# A minibinder against a DPANN SET domain protein

We start with a 64-residue minibinder, two strands followed by two helices, lying across a SET domain-containing protein from the DPANN group.

Target: MFTTKSCRHGRGLFATKNIAEGTSILEITGKKITQADVDKRSYKEAANALQIDEELYIDFEEPGVLVNHSCNPNAGIKEDVFLIAIKDIAPNEEITWDYSTSVDTGWTMPCHCEEKNCRKLVKDFASLPKKVQKKYLELGIVLRYITKEFQ

Starting binder: MGLMHFRTDDGGRFLYDINGPTAEELSPEQIELLLEALRKIDKDSQAYKNLRQALVDAGVIEPQ

Predicted structure:
Amino acid sequence: MFTTKSCRHGRGLFATKNIAEGTSILEITGKKITQADVDKRSYKEAANALQIDEELYIDFEEPGVLVNHSCNPNAGIKEDVFLIAIKDIAPNEEITWDYSTSVDTGWTMPCHCEEKNCRKLVKDFASLPKKVQKKYLELGIVLRYITKEFQ
Amino acid sequence: MGLMHFRTDDGGRFLYDINGPTAEELSPEQIELLLEALRKIDKDSQAYKNLRQALVDAGVIEPQ
Repeated sequence: MFTTKSCRHGRGLFATKNIAEGTSILEITGKKITQADVDKRSYKEAANALQIDEELYIDFEEPGVLVNHSCNPNAGIKEDVFLIAIKDIAPNEEITWDYSTSVDTGWTMPCHCEEKNCRKLVKDFASLPKKVQKKYLELGIVLRYITKEFQ
Repeated sequence: MGLMHFRTDDGGRFLYDINGPTAEELSPEQIELLLEALRKIDKDSQAYKNLRQALVDAGVIEPQ
């Protein structure tokens, strides 16, 4: 249902056919690693880590590691494991998720995703407008280590 | 995803997406944020080397 394609600055995951809202696209896989492990990694290896708790990361494997950020995502990570479609995804459309659903207080990332609602600085989940926070929580696409503070 | 995680010497937290914007796409404010983050990381650390190389690749700073 998806393929890897080159995009402006790297690779991304793209739909090959219509993916209906609610579809499980892939499972997030990788070894669990510590902050100390991340800090020692060379340039390209350091770019594969996803935070899943305060000092704990998953060393993302393909194909999930290829999924890029959007401030207007069409997918999200449910139950820390499943990348799901949160709306219908057309053929040749890039599959994206909002990285704010995975980072806690203090993180800041420059962004130029070119969406009309591009936040320019992607920050922690709590920094999102309350309406967006409610939407993401209702969809179940916020990592559990973050949702503990909003339940 | 190409998401690197950095912690600055003052306890700040910074993310950089190596698949994200180039210097031509970044605003002056975003560029200054990146340069300030680099100045606050221990220059002898692997994190400094990684961020510096990423900024060179993005065209934000010139190679040595």

The binder's M1 nestles against target L50, F60 and Y99. Its strands cover target W107 and M109, its first helix meets target P110, and its second rests on target Y43. Every structure and outcome we discuss comes from calculation, not experiment.

Each mutant is built on the best design so far, the incumbent, and compared with it. Mutations always refer to the binder.

## R7->N + L26->G + L33->M

This mutant underperforms the starting design in silico, with no reliable pose. Binder R7 has a hydrogen bond to target Q35 and a salt bridge to target E55, and short, neutral asparagine may manage neither. The two leucines only graze the target.

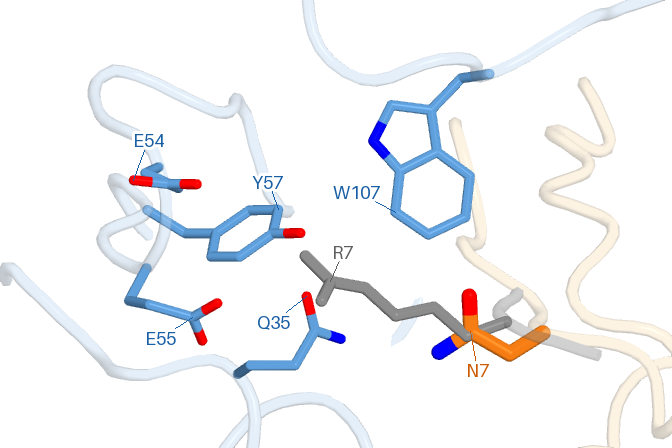
R7->N near target Q35 and E55, with the old side chain gray, the new one orange and target residues blue. In every panel, a dashed line is a polar contact in that particular model; the text goes by what most predictions agree on, which may be fewer bonds.

## M1->I + Q46->E + Q53->Y

In silico, the incumbent outperforms this trio. Isoleucine fills methionine's hydrophobic site and adds packing on target V65 and W97, but backbone hydrogen bonds to target L66 and N68 disappear, as does binder E25's bond to target H9. Those losses may matter, since positions 46 and 53 keep their contacts.

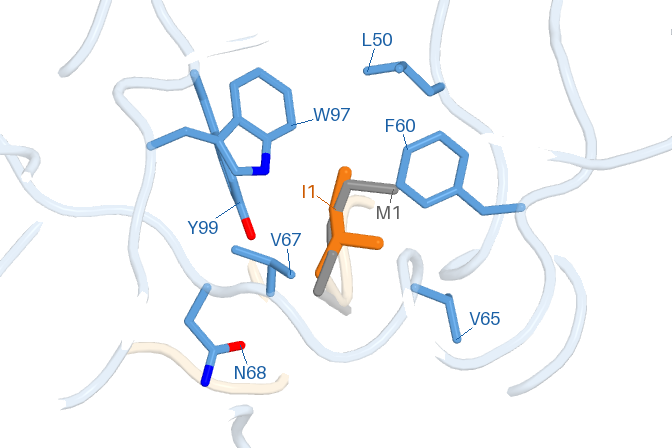
M1->I among target L50, F60, V65 and Y99.

## M1->L + P21->E + A54->V

Here the mutant underperforms badly in silico, and its placement is uncertain. Binder P21 normally leans on target H112, and A54 on target Y43. Losing proline's rigidity or crowding the tyrosine could hurt, as could reshaping the terminal side chain.

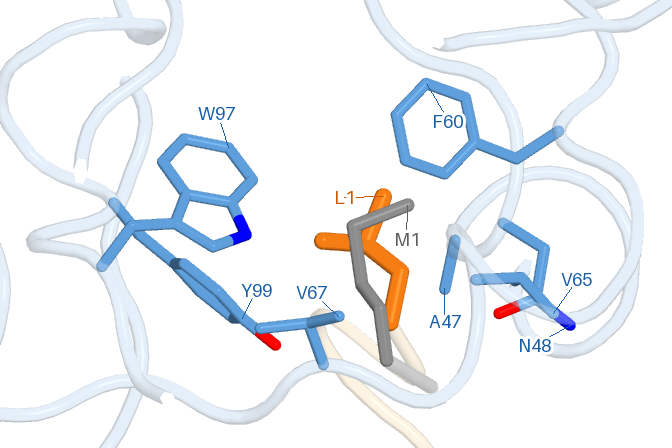
M1->L beside target F60, W97 and Y99.

## R7->F + L26->I + Q30->E

The mutant falls far behind in silico, without a trustworthy pose. Phenylalanine cannot make R7's salt bridge. Binder Q30 hydrogen-bonds to the backbone of target C111 and K120, and glutamate lacks its amide donor, a plausible second cost.

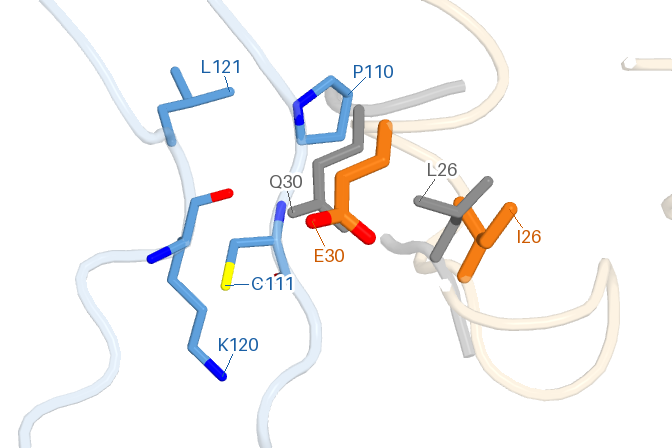
Q30->E and L26->I near target P110, C111 and K120.

## R7->Y + P21->Q

This pair underperforms in silico, and we cannot place it reliably. Tyrosine removes the charge facing target E55, while glutamine replaces the ring against target H112. Either could be responsible.

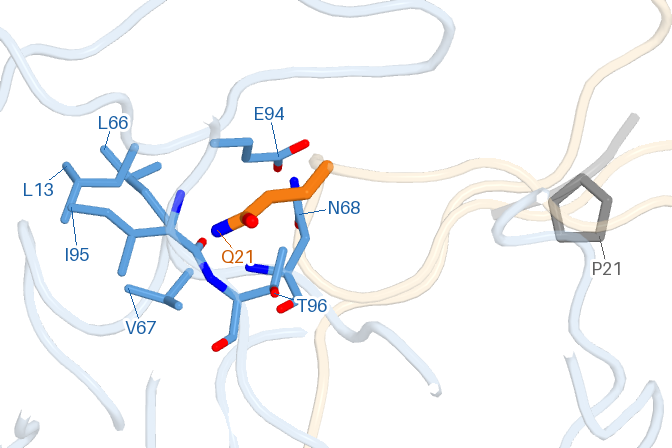
P21->Q laid onto the earlier design's pose, with target L66, V67 and N68.

## M1->G + G2->A + E25->Y

In silico the result underperforms, with no clear docking position. Glycine gives up the terminal side chain's packing, and alanine restricts the adjacent backbone. Tyrosine removes the charge that pairs binder E25 with target R8. We cannot separate these effects.

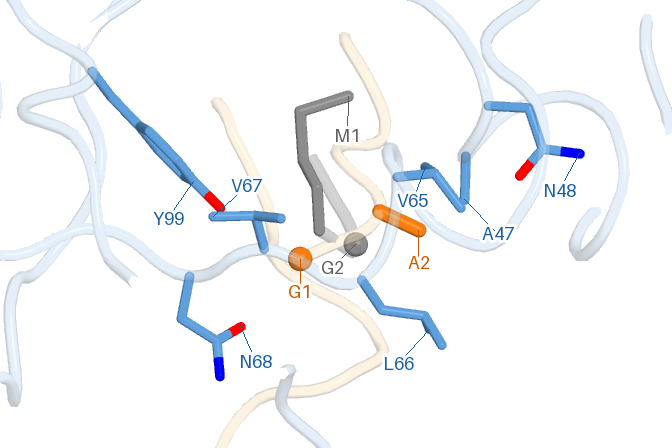
M1->G and G2->A near target N48, V65 and Y99.

## F6->E + R13->E + L15->I

This combination underperforms by a wide margin in silico and yields no dependable complex. Binder R13 pairs with target D104, so glutamate probably brings repulsion. Beta-branching at position 15 may also disturb packing on target W107 and M109.

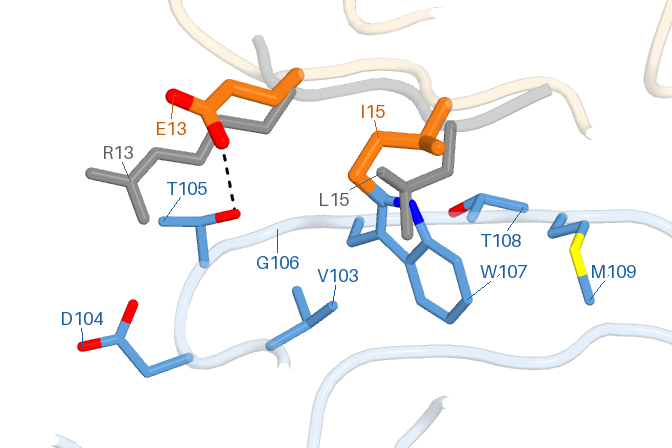
L15->I and R13->E along target D104, W107 and M109.

## L3->V + R13->K

The mutant outperforms the starting design in silico and becomes the incumbent. Valine retains leucine's contacts with target A47, Y99 and M109. Lysine keeps the salt bridge to target D104 and gains a backbone hydrogen bond with target T108. Binder H5 and L15 also pick up target Y99, though M1 loses its bond to target N68. Together, these conservative mutations seem to seat the strands better.

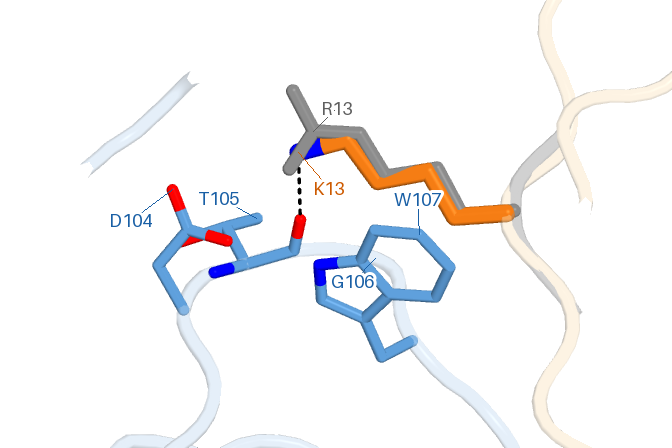
R13->K beside target D104, T105, G106 and W107.

## N19->S + L33->A + N50->D

Against the new incumbent, this mutant underperforms heavily in silico, its pose unresolved. Binder N50 hydrogen-bonds to the backbone of target R41 and Y43, where aspartate could not act as a donor. Alanine also trims the side chain covering target P110 and L121.

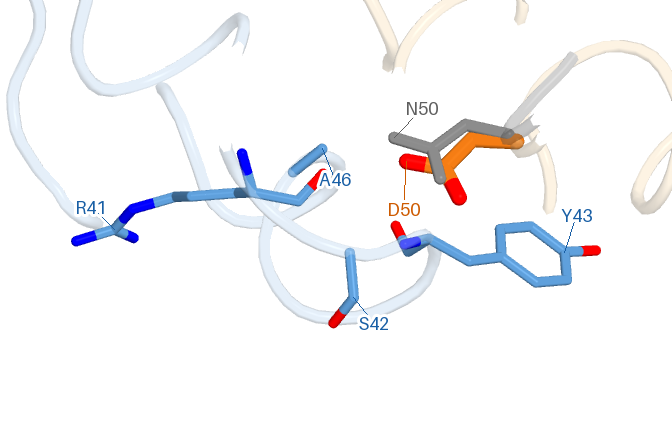
N50->D laid onto the earlier design's pose, near target R41, S42 and Y43.

## M1->I + H5->L + E25->Y

We see a large underperformance in silico and no convincing pose. Leucine cannot reproduce binder H5's hydrogen bond to target Y99, and tyrosine may fit poorly where E25 meets target H112. Isoleucine has docked at position 1 before, so it is a less obvious suspect.

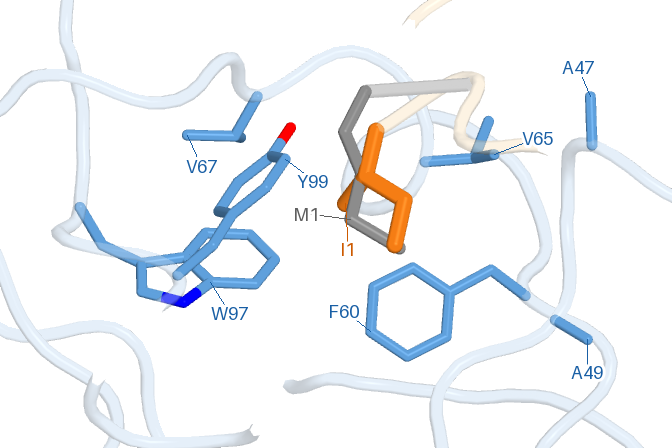
M1->I near target F60, V65, W97 and Y99.

## H5->I + K13->F + G20->F

The incumbent far outperforms this mutant in silico, and the mutant's position is unclear. Two polar side chains turn hydrophobic, forfeiting the hydrogen bond to target Y99 and the salt bridge to target D104. Phenylalanine may also crowd the loop near target H9.

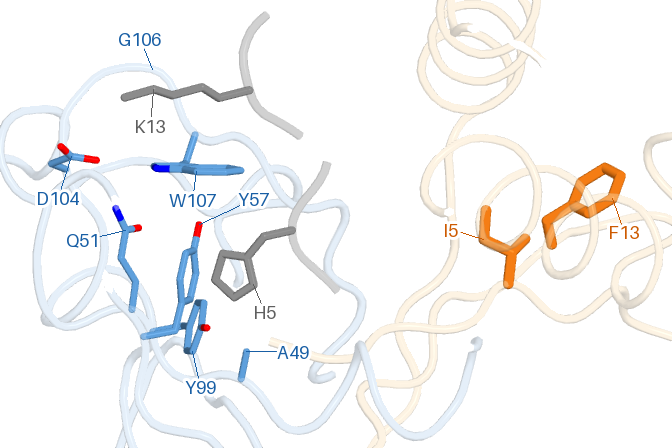
K13->F and H5->I laid onto the earlier design's pose, near target Y99, D104 and W107.

## G2->R + H5->R + L15->M

This set outperforms the incumbent in silico, so we carry all three forward. Where glycine hardly made contact, binder R2 hydrogen-bonds to target N48 and the K44 backbone. R5 keeps histidine's packing on target Y57 and W107, and M15 stays against target W107 and M109, although both lose target Y99. Binder R7 gains a salt bridge to target D39. The new polar contacts may outweigh the losses, but no single mutation can take the credit.

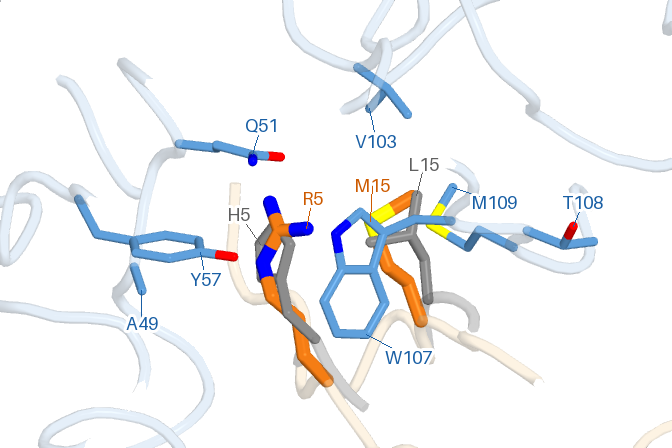
L15->M and H5->R against target Y57, W107 and M109.

## M1->Y + P21->S + Q46->H

In silico this one runs about level with the incumbent, which stays. Tyrosine preserves methionine's contacts. Serine lets go of target H112, while histidine trades packing on target R41 and S42 for hydrogen bonds to the D39 and R41 backbone. Gains and losses may cancel, and P21 appears dispensable here.

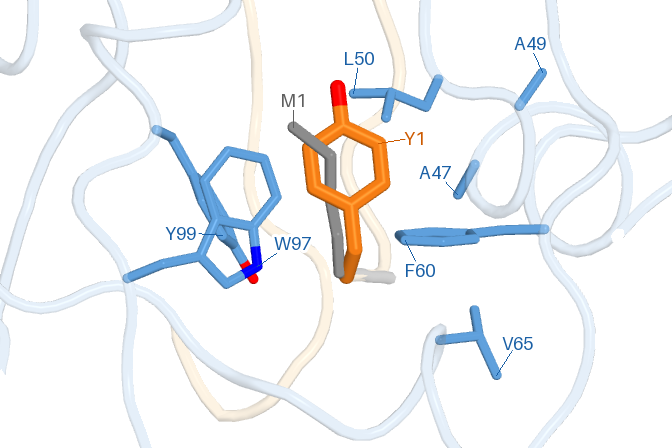
M1->Y among target L50, F60, W97 and Y99.

## M15->L + Y16->R + E25->D

The mutant underperforms sharply in silico and has no settled pose. Leucine has served at position 15 before, and binder Y16 only brushes target M109. Aspartate keeps a negative charge near target E114. The contacts offer little explanation.

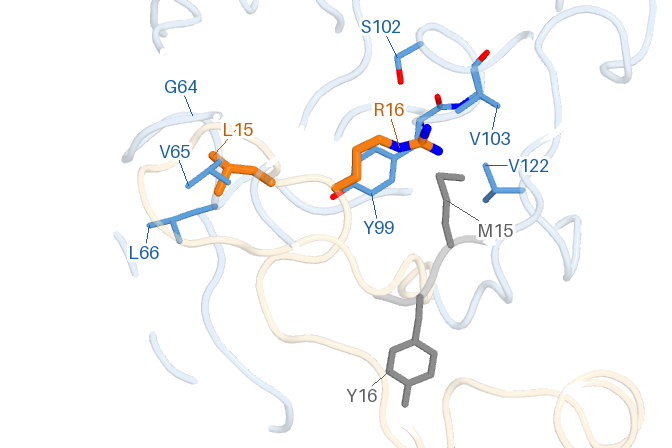
M15->L and Y16->R laid onto the earlier design's pose, with target V65, Y99 and V103.

## F14->M + M15->R + A54->S

These mutations leave the design far behind in silico, with no credible placement. Arginine puts a charge where binder M15 lies against target V103, W107 and M109, probably a poor match. Serine also makes the contact with target Y43 more polar.

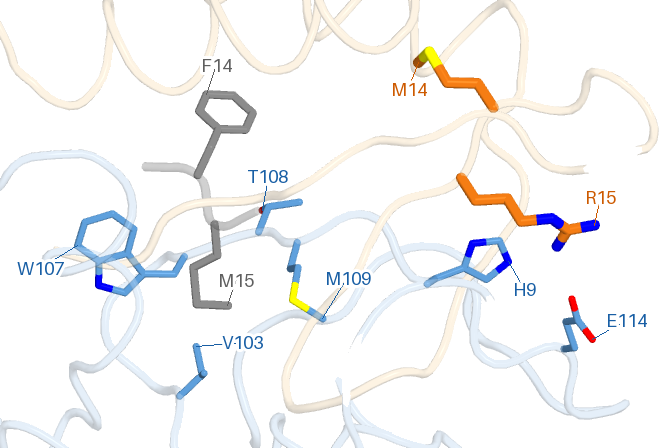
M15->R and F14->M laid onto the earlier design's pose, near target V103, W107 and M109.

## R5->Y + T22->N + L34->F

In silico, this mutant underperforms greatly. Yet tyrosine keeps arginine's packing and adds target A49 and Q51, phenylalanine still meets target P110, and position 22 stays out of steady contact. Binder Q30 loses its bond to target K120, and Q46 leaves target S42. Perhaps the larger ring shifts the helices, but the contacts hardly explain so large a drop.

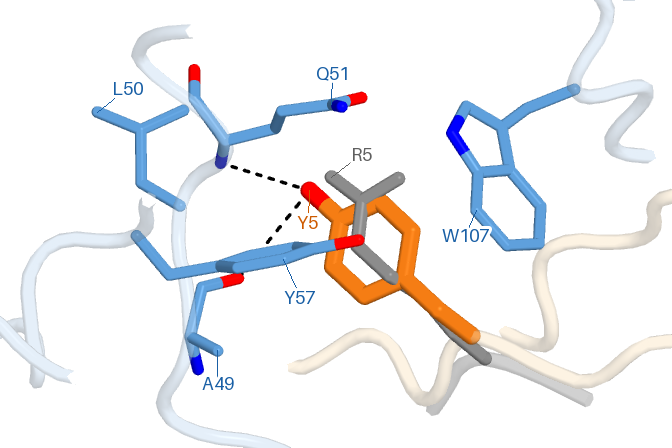
R5->Y beside target A49, Q51, Y57 and W107.

## M4->Q + N19->K + L34->F

The mutant trails far behind in silico, and its docking is uncertain. Glutamine makes the contact with target Y43 polar. Lysine may break binder N19's hydrogen bonds to target R11 and N68, and phenylalanine could crowd target P110.

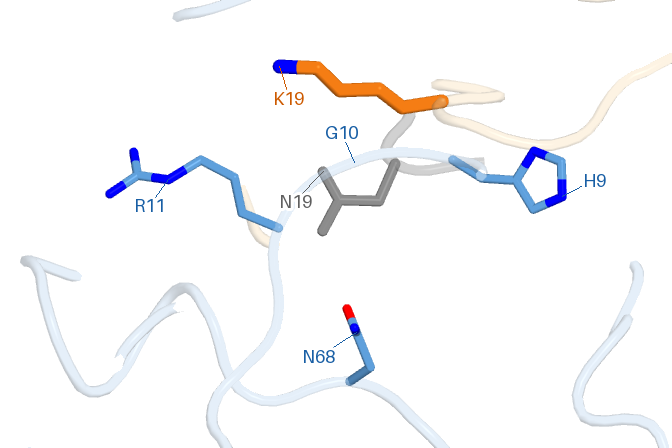
N19->K laid onto the earlier design's pose, near target G10, R11 and N68.

## M1->G + F14->V + D57->E

This mutant outperforms the incumbent in silico and replaces it. Glycine abandons methionine's hydrophobic packing, but its backbone hydrogen-bonds to target N48, V65 and N68. Binder R2 now reaches the backbone of target Y43 and A46. Longer E57 keeps aspartate's hydrogen bond to target Y43 and adds packing, while position 14 stays peripheral. Glycine appeared earlier in an underperforming mutant, so its value may depend on its neighbours, or the gain may lie elsewhere.

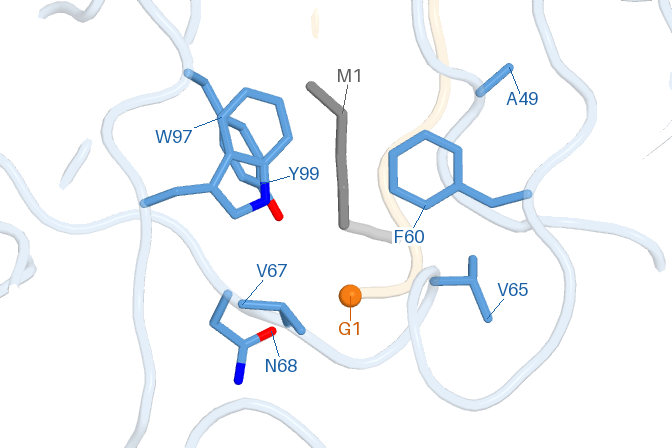
M1->G near target V65, N68 and Y99.

## What this target wants

That last mutant is the overall best, far outperforming the start in silico with a confidently predicted interface.

Final binder: GRVMRFRTDDGGKVMYDINGPTAEELSPEQIELLLEALRKIDKDSQAYKNLRQALVEAGVIEPQ

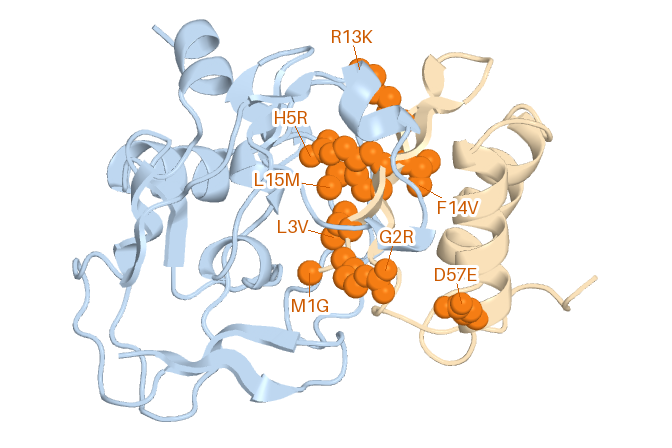
The final complex, with the target pale blue, the binder pale orange and side chains that differ from the start as orange spheres.

The predictions favor a terminus held by backbone hydrogen bonds, with no need for bulk at position 1 when arginine follows it. Along the strands, they favor valine at 3 and methionine at 15 against target M109, arginine at 5 across target Y57 and W107, arginine at 7 near target D39, and lysine at 13 beside target G106 and W107.

Farther along, they favor keeping binder E25 by target R8 and H112, the amides Q30 and N50 against target backbone, and L33 and L34 on target P110. Binder M4, A54 and E57 help enclose target Y43.

They disfavor removing the positive charge at 7 or 13, placing a charge at 15, turning those amides into acids, and enlarging 34. Because every mutant combines mutations, these are inferences about predicted binding, and none is isolated to a single residue.